A tryptophan in a loop near the end of the chain was the landmark of this site, lying beside a largely hydrophobic face of β-strands. The target was a cytoplasmic protein from Myxococcia, possibly a single domain of it, and the binder was a nanobody. All structures and effects described here came from computational prediction rather than measurement, and real binding may differ.

Target sequence: MVVGVCQISLSLPGVTSLKAKRSIVRKVLDRTANRFNVSAAEVGHQDSHRQAVLGFAVVSGDRRHANAMLDSIASFVEGASDAVVMERSTELVSMGDLGGWVD

Starting nanobody: QVQLVESGGGLVQPGGSLRLSCAASGFTFSTSIMTWVRQAPGKGPEWIAVIWGVIVIHRTDSTKGRFTISRDNAKNTLYLQMTSLKPEDTALYYCAKSDSSRPGGLYRGPGTQVTVSS

Predicted complex (target, then binder):
Amino acid sequence: MVVGVCQISLSLPGVTSLKAKRSIVRKVLDRTANRFNVSAAEVGHQDSHRQAVLGFAVVSGDRRHANAMLDSIASFVEGASDAVVMERSTELVSMGDLGGWVD
Amino acid sequence: QVQLVESGGGLVQPGGSLRLSCAASGFTFSTSIMTWVRQAPGKGPEWIAVIWGVIVIHRTDSTKGRFTISRDNAKNTLYLQMTSLKPEDTALYYCAKSDSSRPGGLYRGPGTQVTVSS
Repeated sequence: MVVGVCQISLSLPGVTSLKAKRSIVRKVLDRTANRFNVSAAEVGHQDSHRQAVLGFAVVSGDRRHANAMLDSIASFVEGASDAVVMERSTELVSMGDLGGWVD
Repeated sequence: QVQLVESGGGLVQPGGSLRLSCAASGFTFSTSIMTWVRQAPGKGPEWIAVIWGVIVIHRTDSTKGRFTISRDNAKNTLYLQMTSLKPEDTALYYCAKSDSSRPGGLYRGPGTQVTVSS
């Protein structure tokens, strides 16, 4: 099993309230989750109207497939609003097939 | 050093509920990918669910809608809430953590036994 995780840091120029930021973030997260088989949440800067960190996670049997899904998700997020992507970090974690599970 | 200790198992009737706990120490719990794995007698191990931070990754169809993974980062504790338990849920349940230094490596606890029988 491969777990793919991605954090995307966003800047929200022109956003002047926390309510407006949260509406934008909720829309991006909902649209992403509707488009992809992904688990998604806001994971950073929850109290800032100018910034957000979004987290995305996928599970696959294949590292290439997990990475391709995360690449597609990141591209979709970049185009989903006027938010500016500042940083992206991706980690693929192999959790094995449990075949080495010691009896 | 990494330490994981499961608890909360026991004997329960079909349709019953249990909450398993996993006490974690020796690593940064809040940022770790955590999982529950079970192994029934005479069967191979099975992934139940995976969690990363606040993001829950639901994994197995056999427990879908009945088992919920969660974590409390202030207490360094992973949970598995089990409901509508069935005899086929009888297994040894393990809390596990990915080992970033070994691809495919897992740290696990000794497990906690869940037995579902009338």

Numbering ran sequentially along each chain, without an antibody scheme. At the start, the nanobody's framework and CDR3 surrounded that tryptophan, target Trp101, while CDR1 and CDR2 lay against the strands. Each trial mutated the baseline, the best design up to that point, and was compared with it.

Trial 1 changed isoleucine 57 to aspartate in CDR2 and leucine 106 to phenylalanine in CDR3. The isoleucine had touched target Val3, Ala57 and Val59, and the leucine target Met95 and Trp101. The pair was predicted to be strongly deleterious. No reliable pose emerged; burying a charge among hydrophobic residues was a plausible cause, though the larger ring could have contributed.

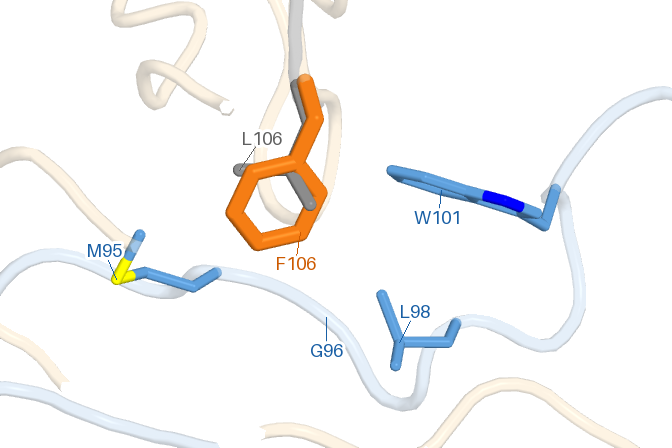
Leucine 106 (gray) to phenylalanine (orange), laid onto the earlier pose, with target Met95, Leu98 and Trp101 (blue). Here and below, any dashes link polar atoms that lie close in one sampled model; the discussion ignores those that don't recur across predictions.

Trial 2 combined isoleucine 33 to valine in CDR1 with tryptophan 52 to phenylalanine in CDR2. Ile33 had rested on target Val3, Val93 and Met95, and Trp52 on target Val5, Gln7 and Gly55. Computed binding hardly moved. The valine met target Val5 and Val93, while phenylalanine kept the tryptophan's partners, suggesting that smaller hydrophobic groups could suffice.

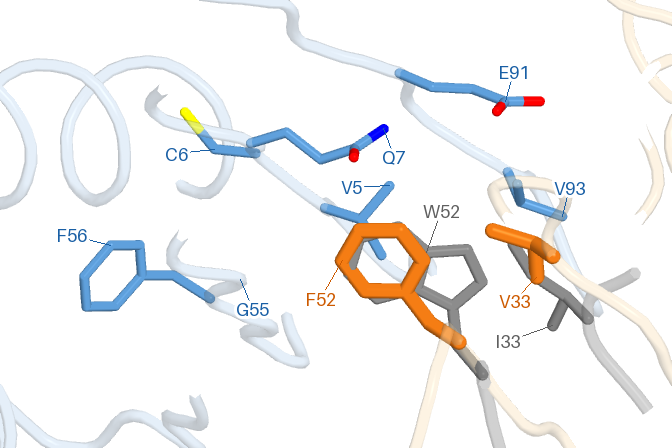
Tryptophan 52 to phenylalanine and isoleucine 33 to valine, with target Val5, Gln7, Gly55 and Val93.

In trial 3, tryptophan 52 to phenylalanine came with arginine 59 to methionine, at a CDR2 position lacking any stable target contact. The result was predicted to be neutral. The ring again covered target Val5, Gln7 and Gly55, and the methionine found no partner, which probably explained the indifference.

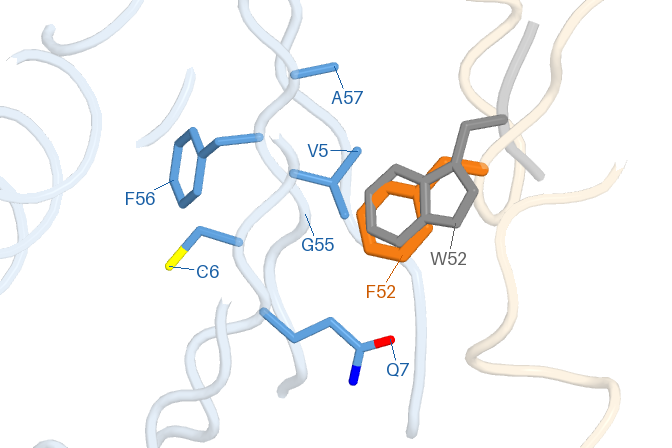
Tryptophan 52 to phenylalanine, with target Val5, Gln7 and Gly55.

Trial 4 paired tryptophan 52 to phenylalanine with serine 98 to threonine in CDR3, where the serine had touched target Met95. Computed binding stayed level. Threonine lay against target Val93 and hydrogen-bonded to target Glu91, a bond that perhaps only replaced one to water.

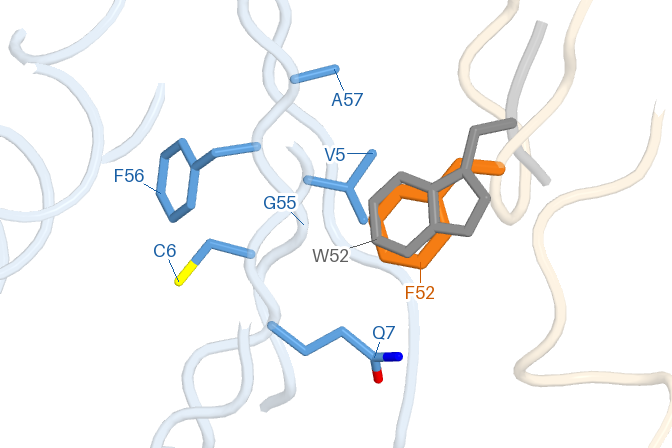
Tryptophan 52 to phenylalanine, beside target Val5, Gln7 and Gly55.

Trial 5 mutated serine 98 to leucine alone, again replacing a neighbour of target Met95. This was predicted to be neutral. Leucine touched target Val93 instead, and binder Ser100 hydrogen-bonded to target Glu91, apparently an even exchange.

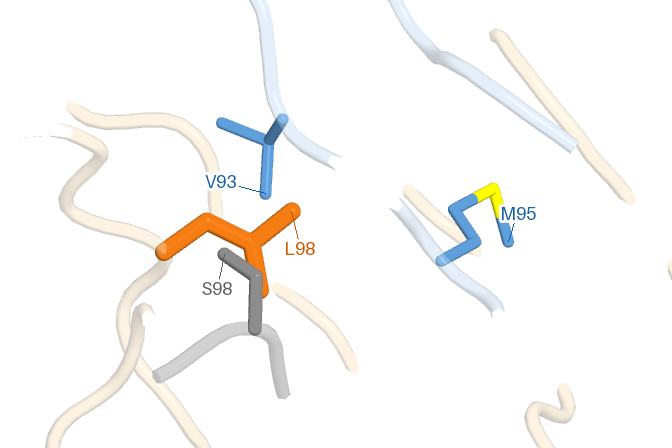
Serine 98 to leucine, with target Val93 and Met95.

Trial 6 changed isoleucine 33 to valine and isoleucine 57 to leucine, two residues that had shared target Val3. Predicted binding was about the same, so the starting design remained the baseline. Valine retained only target Val93, and leucine target Val3 and Ala57; the lost contacts seemed dispensable.

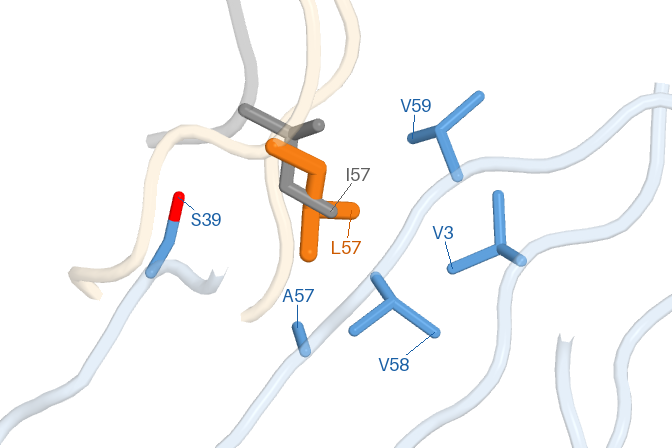
Isoleucine 57 to leucine, with target Val3, Ala57 and Val59.

Trial 7 joined isoleucine 57 to leucine, over target Val3, Ala57 and Val59, with glycine 105 to arginine, at a CDR3 position without a consistent partner. Computed binding went up, and both mutations entered the baseline. Leucine kept the isoleucine's contacts, while arginine lay along target Gly100 and Val102 and hydrogen-bonded to the backbone of target Trp101. Binder Leu106 also gained a backbone hydrogen bond with target Val102. A firmer hold on this loop was the likely reason, although neither mutation was tested alone.

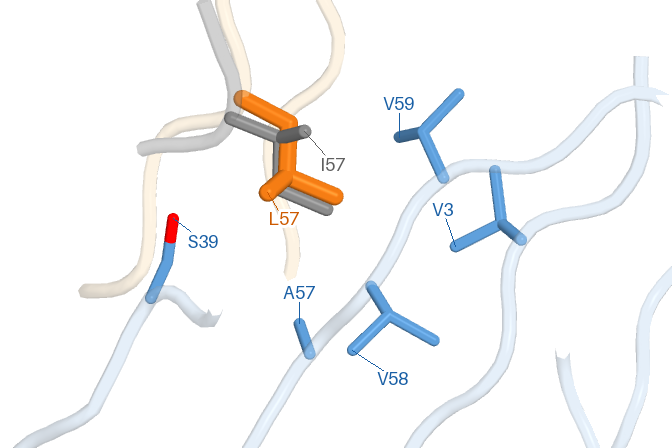
Isoleucine 57 to leucine, beside target Val3, Ala57 and Val59.

Trial 8 changed glycine 104 to alanine and leucine 106 to valine. The glycine had shared a backbone hydrogen bond with target Ser94, and the leucine's side chain had touched target Met95 and Trp101. The pair was predicted to be neutral and was not kept. Alanine touched target Ser94 without that bond, and valine preserved the leucine's contacts, which may have limited any cost.

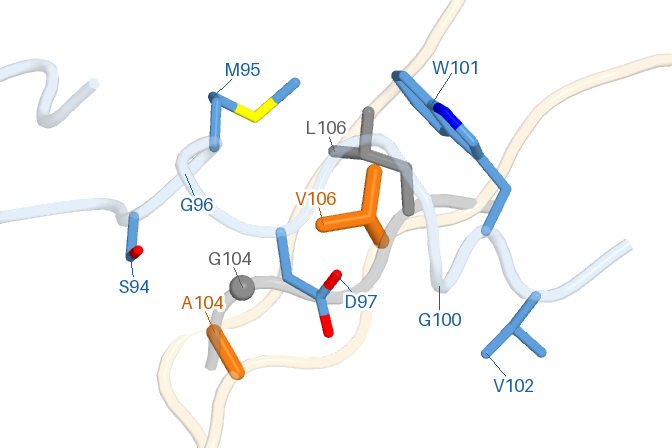
Leucine 106 to valine and glycine 104 to alanine, with target Ser94, Met95, Trp101 and Val102.

Trial 9 brought together tryptophan 52 to phenylalanine, over target Val5 and Gln7, and leucine 106 to phenylalanine, beside target Met95 and Trp101. They were predicted to impair binding. Binder Phe106 left target Met95 and reached target Val93 and Leu98, while binder Ile33, Trp47 and Leu57 lost contacts on the strands. The bulkier ring may have shifted the nanobody, but its effect was not isolated.

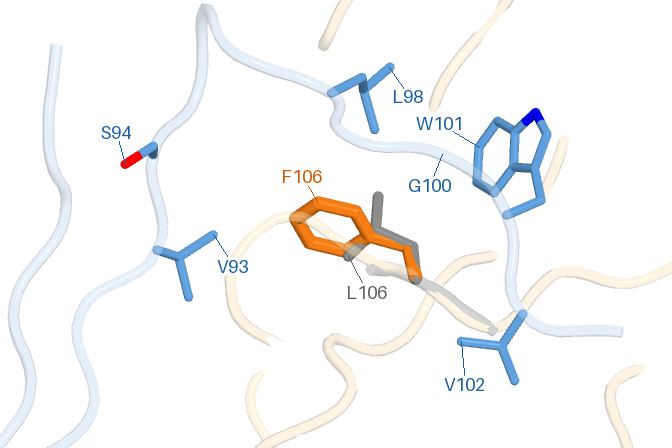
Leucine 106 to phenylalanine, with the old binder laid onto the new pose near target Val93, Leu98 and Trp101.

In trial 10, serine 98 to threonine accompanied proline 103 to asparagine. The serine had contacted target Met95, and the proline had only grazed target Ser94. Computed binding fell sharply, and the nanobody could not be placed with confidence. Since threonine had been tolerated earlier, losing the proline's rigidity in CDR3 was a possible cause.

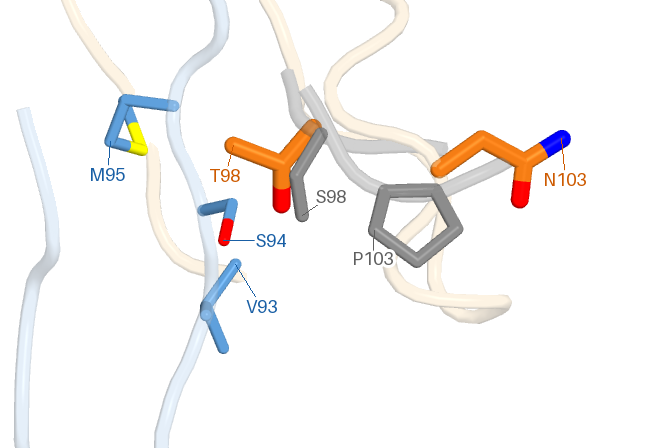
Serine 98 to threonine and proline 103 to asparagine, with target Val93, Ser94 and Met95.

Trial 11 combined tryptophan 52 to phenylalanine with serine 98 to glycine, replacing a partner of target Val5 and Gln7 and one of target Met95. The combination was predicted to be deleterious. Phenylalanine held its contacts, but glycine merely brushed target Val93, and binder Arg105 lost its hydrogen bond to target Trp101. Glycine may have loosened CDR3, though a cost from the smaller ring could not be excluded.

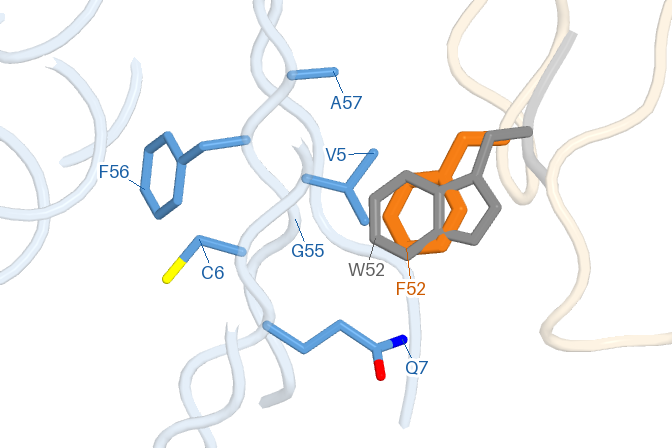
Tryptophan 52 to phenylalanine, near target Val5, Gln7 and Gly55.

Trial 12 made one mutation, leucine 57 to valine, on the patch formed by target Val3, Ala57 and Val59. It was predicted to improve binding greatly and was carried forward. Valine touched only target Ala57 and Val59, and binder Tyr94 regained target Trp101, while some CDR3 contacts disappeared. These contacts did not explain so large a gain; perhaps a compact, β-branched side chain let CDR2 settle more comfortably.

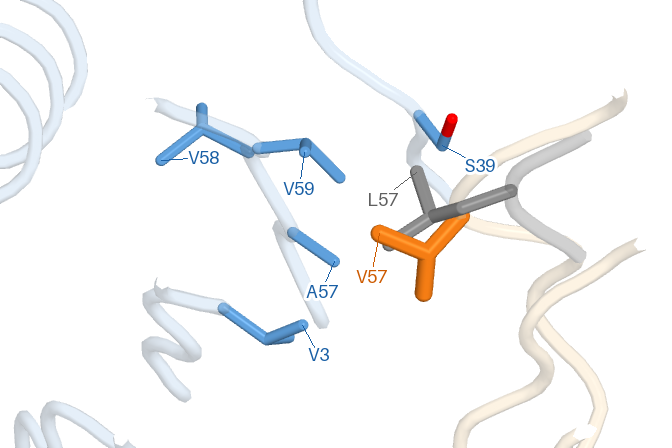
Leucine 57 to valine, with target Val3, Ala57 and Val59.

Trial 13 changed only tryptophan 52 to tyrosine, where the indole had covered target Val5, Gln7 and Gly55. Computed binding went down steeply. Tyrosine hydrogen-bonded to target Gln7 but no longer reached target Gly55. Because phenylalanine had been tolerated in some earlier variants, the hydroxyl was a likelier problem than ring size alone: a new hydrogen bond need not repay the cost of removing a polar group from water.

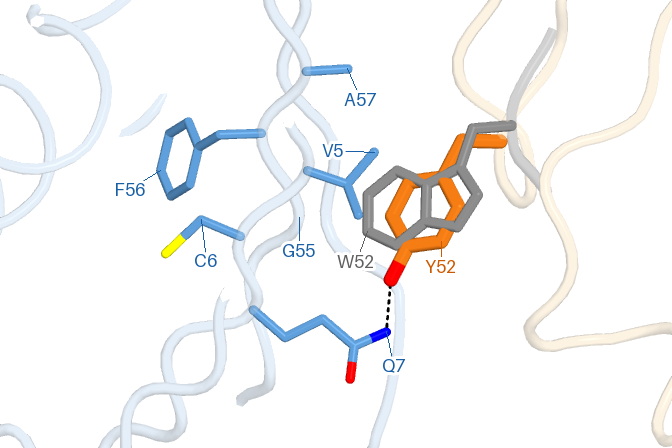
Tryptophan 52 to tyrosine, with target Val5, Gln7 and Gly55.

Trial 14 changed valine 57 to threonine and glycine 104 to threonine. The valine had sat on target Ala57 and Val59, and the glycine had hydrogen-bonded to the backbone of target Ser94. Together they were predicted to impair binding severely. Binder Thr57 kept the valine's partners, whereas Thr104 lost the bond and scarcely reached target Gly100. A hydroxyl on a hydrophobic patch, a branched residue straining the loop, or both could have been responsible.

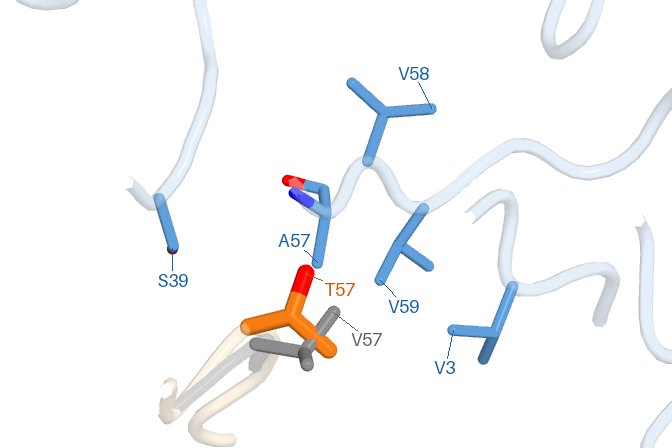
Valine 57 to threonine, with target Val3, Ala57 and Val59.

Trial 15 mutated glycine 53 to leucine in CDR2 and tyrosine 107 to arginine in CDR3, neither of which had held a lasting target contact in the baseline. The pair was predicted to be beneficial, and both were kept. Leucine reached target Val43, arginine lay against target Val102, and binder Asp99 and Arg105 regained contacts with the target's loop. Wider coverage probably helped, though the credit could not be divided.

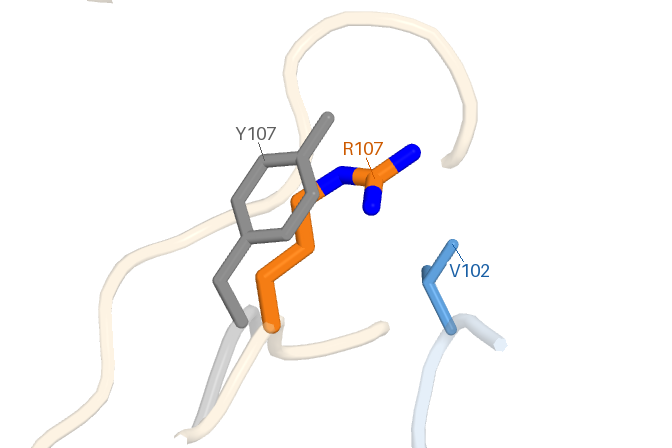
Tyrosine 107 to arginine, with target Val102.

Trial 16 combined tryptophan 52 to isoleucine with serine 98 to leucine. The tryptophan had covered target Val5, Gln7 and Gly55, while the serine had only skimmed target Val93, Ser94 and Met95. The mutations were predicted to be highly deleterious, leaving no dependable pose. As leucine had been neutral at binder position 98 on an earlier baseline, loss of the flat aromatic surface was the likelier cause.

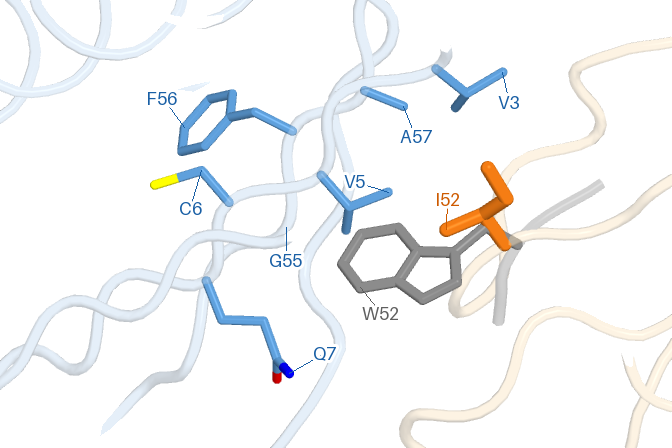
Tryptophan 52 to isoleucine, with target Val5, Gln7 and Gly55.

The best design overall came from trial 15, with predicted binding far better than at the start. It differed from the starting nanobody by glycine 53 to leucine, isoleucine 57 to valine, glycine 105 to arginine and tyrosine 107 to arginine.

Final nanobody: QVQLVESGGGLVQPGGSLRLSCAASGFTFSTSIMTWVRQAPGKGPEWIAVIWLVIVVHRTDSTKGRFTISRDNAKNTLYLQMTSLKPEDTALYYCAKSDSSRPGRLRRGPGTQVTVSS

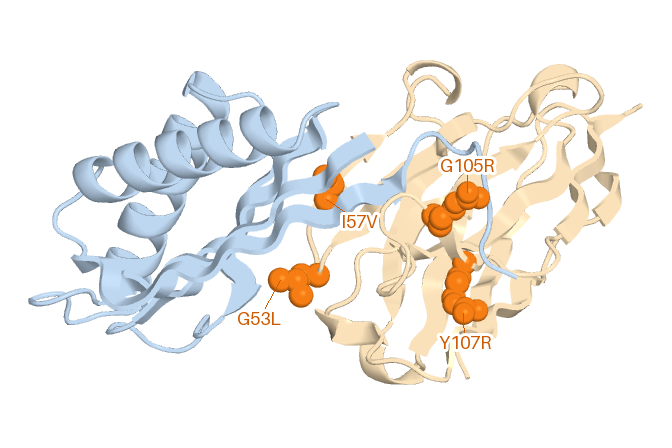
The final complex, with the target pale blue, the binder pale orange and side chains differing from the start as orange spheres.

The predictions favored a binder that covered the target's strands with hydrophobic side chains while holding its terminal loop. Binder Ile33, Thr35, Trp47 and Leu106 gathered around target Met95, and binder Val37, Leu106 and Arg108 around target Trp101. Backbone hydrogen bonds joined binder Gly104 to target Ser94 and binder Leu106 to target Val102. Long arginine side chains at binder positions 105 and 107 and a leucine at 53 extended the interface, although each was favored only as part of a pair.

The clearest predicted preferences lay in CDR2: a small, nonpolar valine at 57 and a broad aromatic ring at 52, with tryptophan safest and tyrosine to be avoided. On the less certain evidence of paired mutations, the predictions also disfavored polar or charged residues at binder position 57, an aliphatic residue at 52, phenylalanine at 106, and mutations likely to disturb the shape of CDR3, namely glycine at 98, asparagine at 103 and threonine at 104.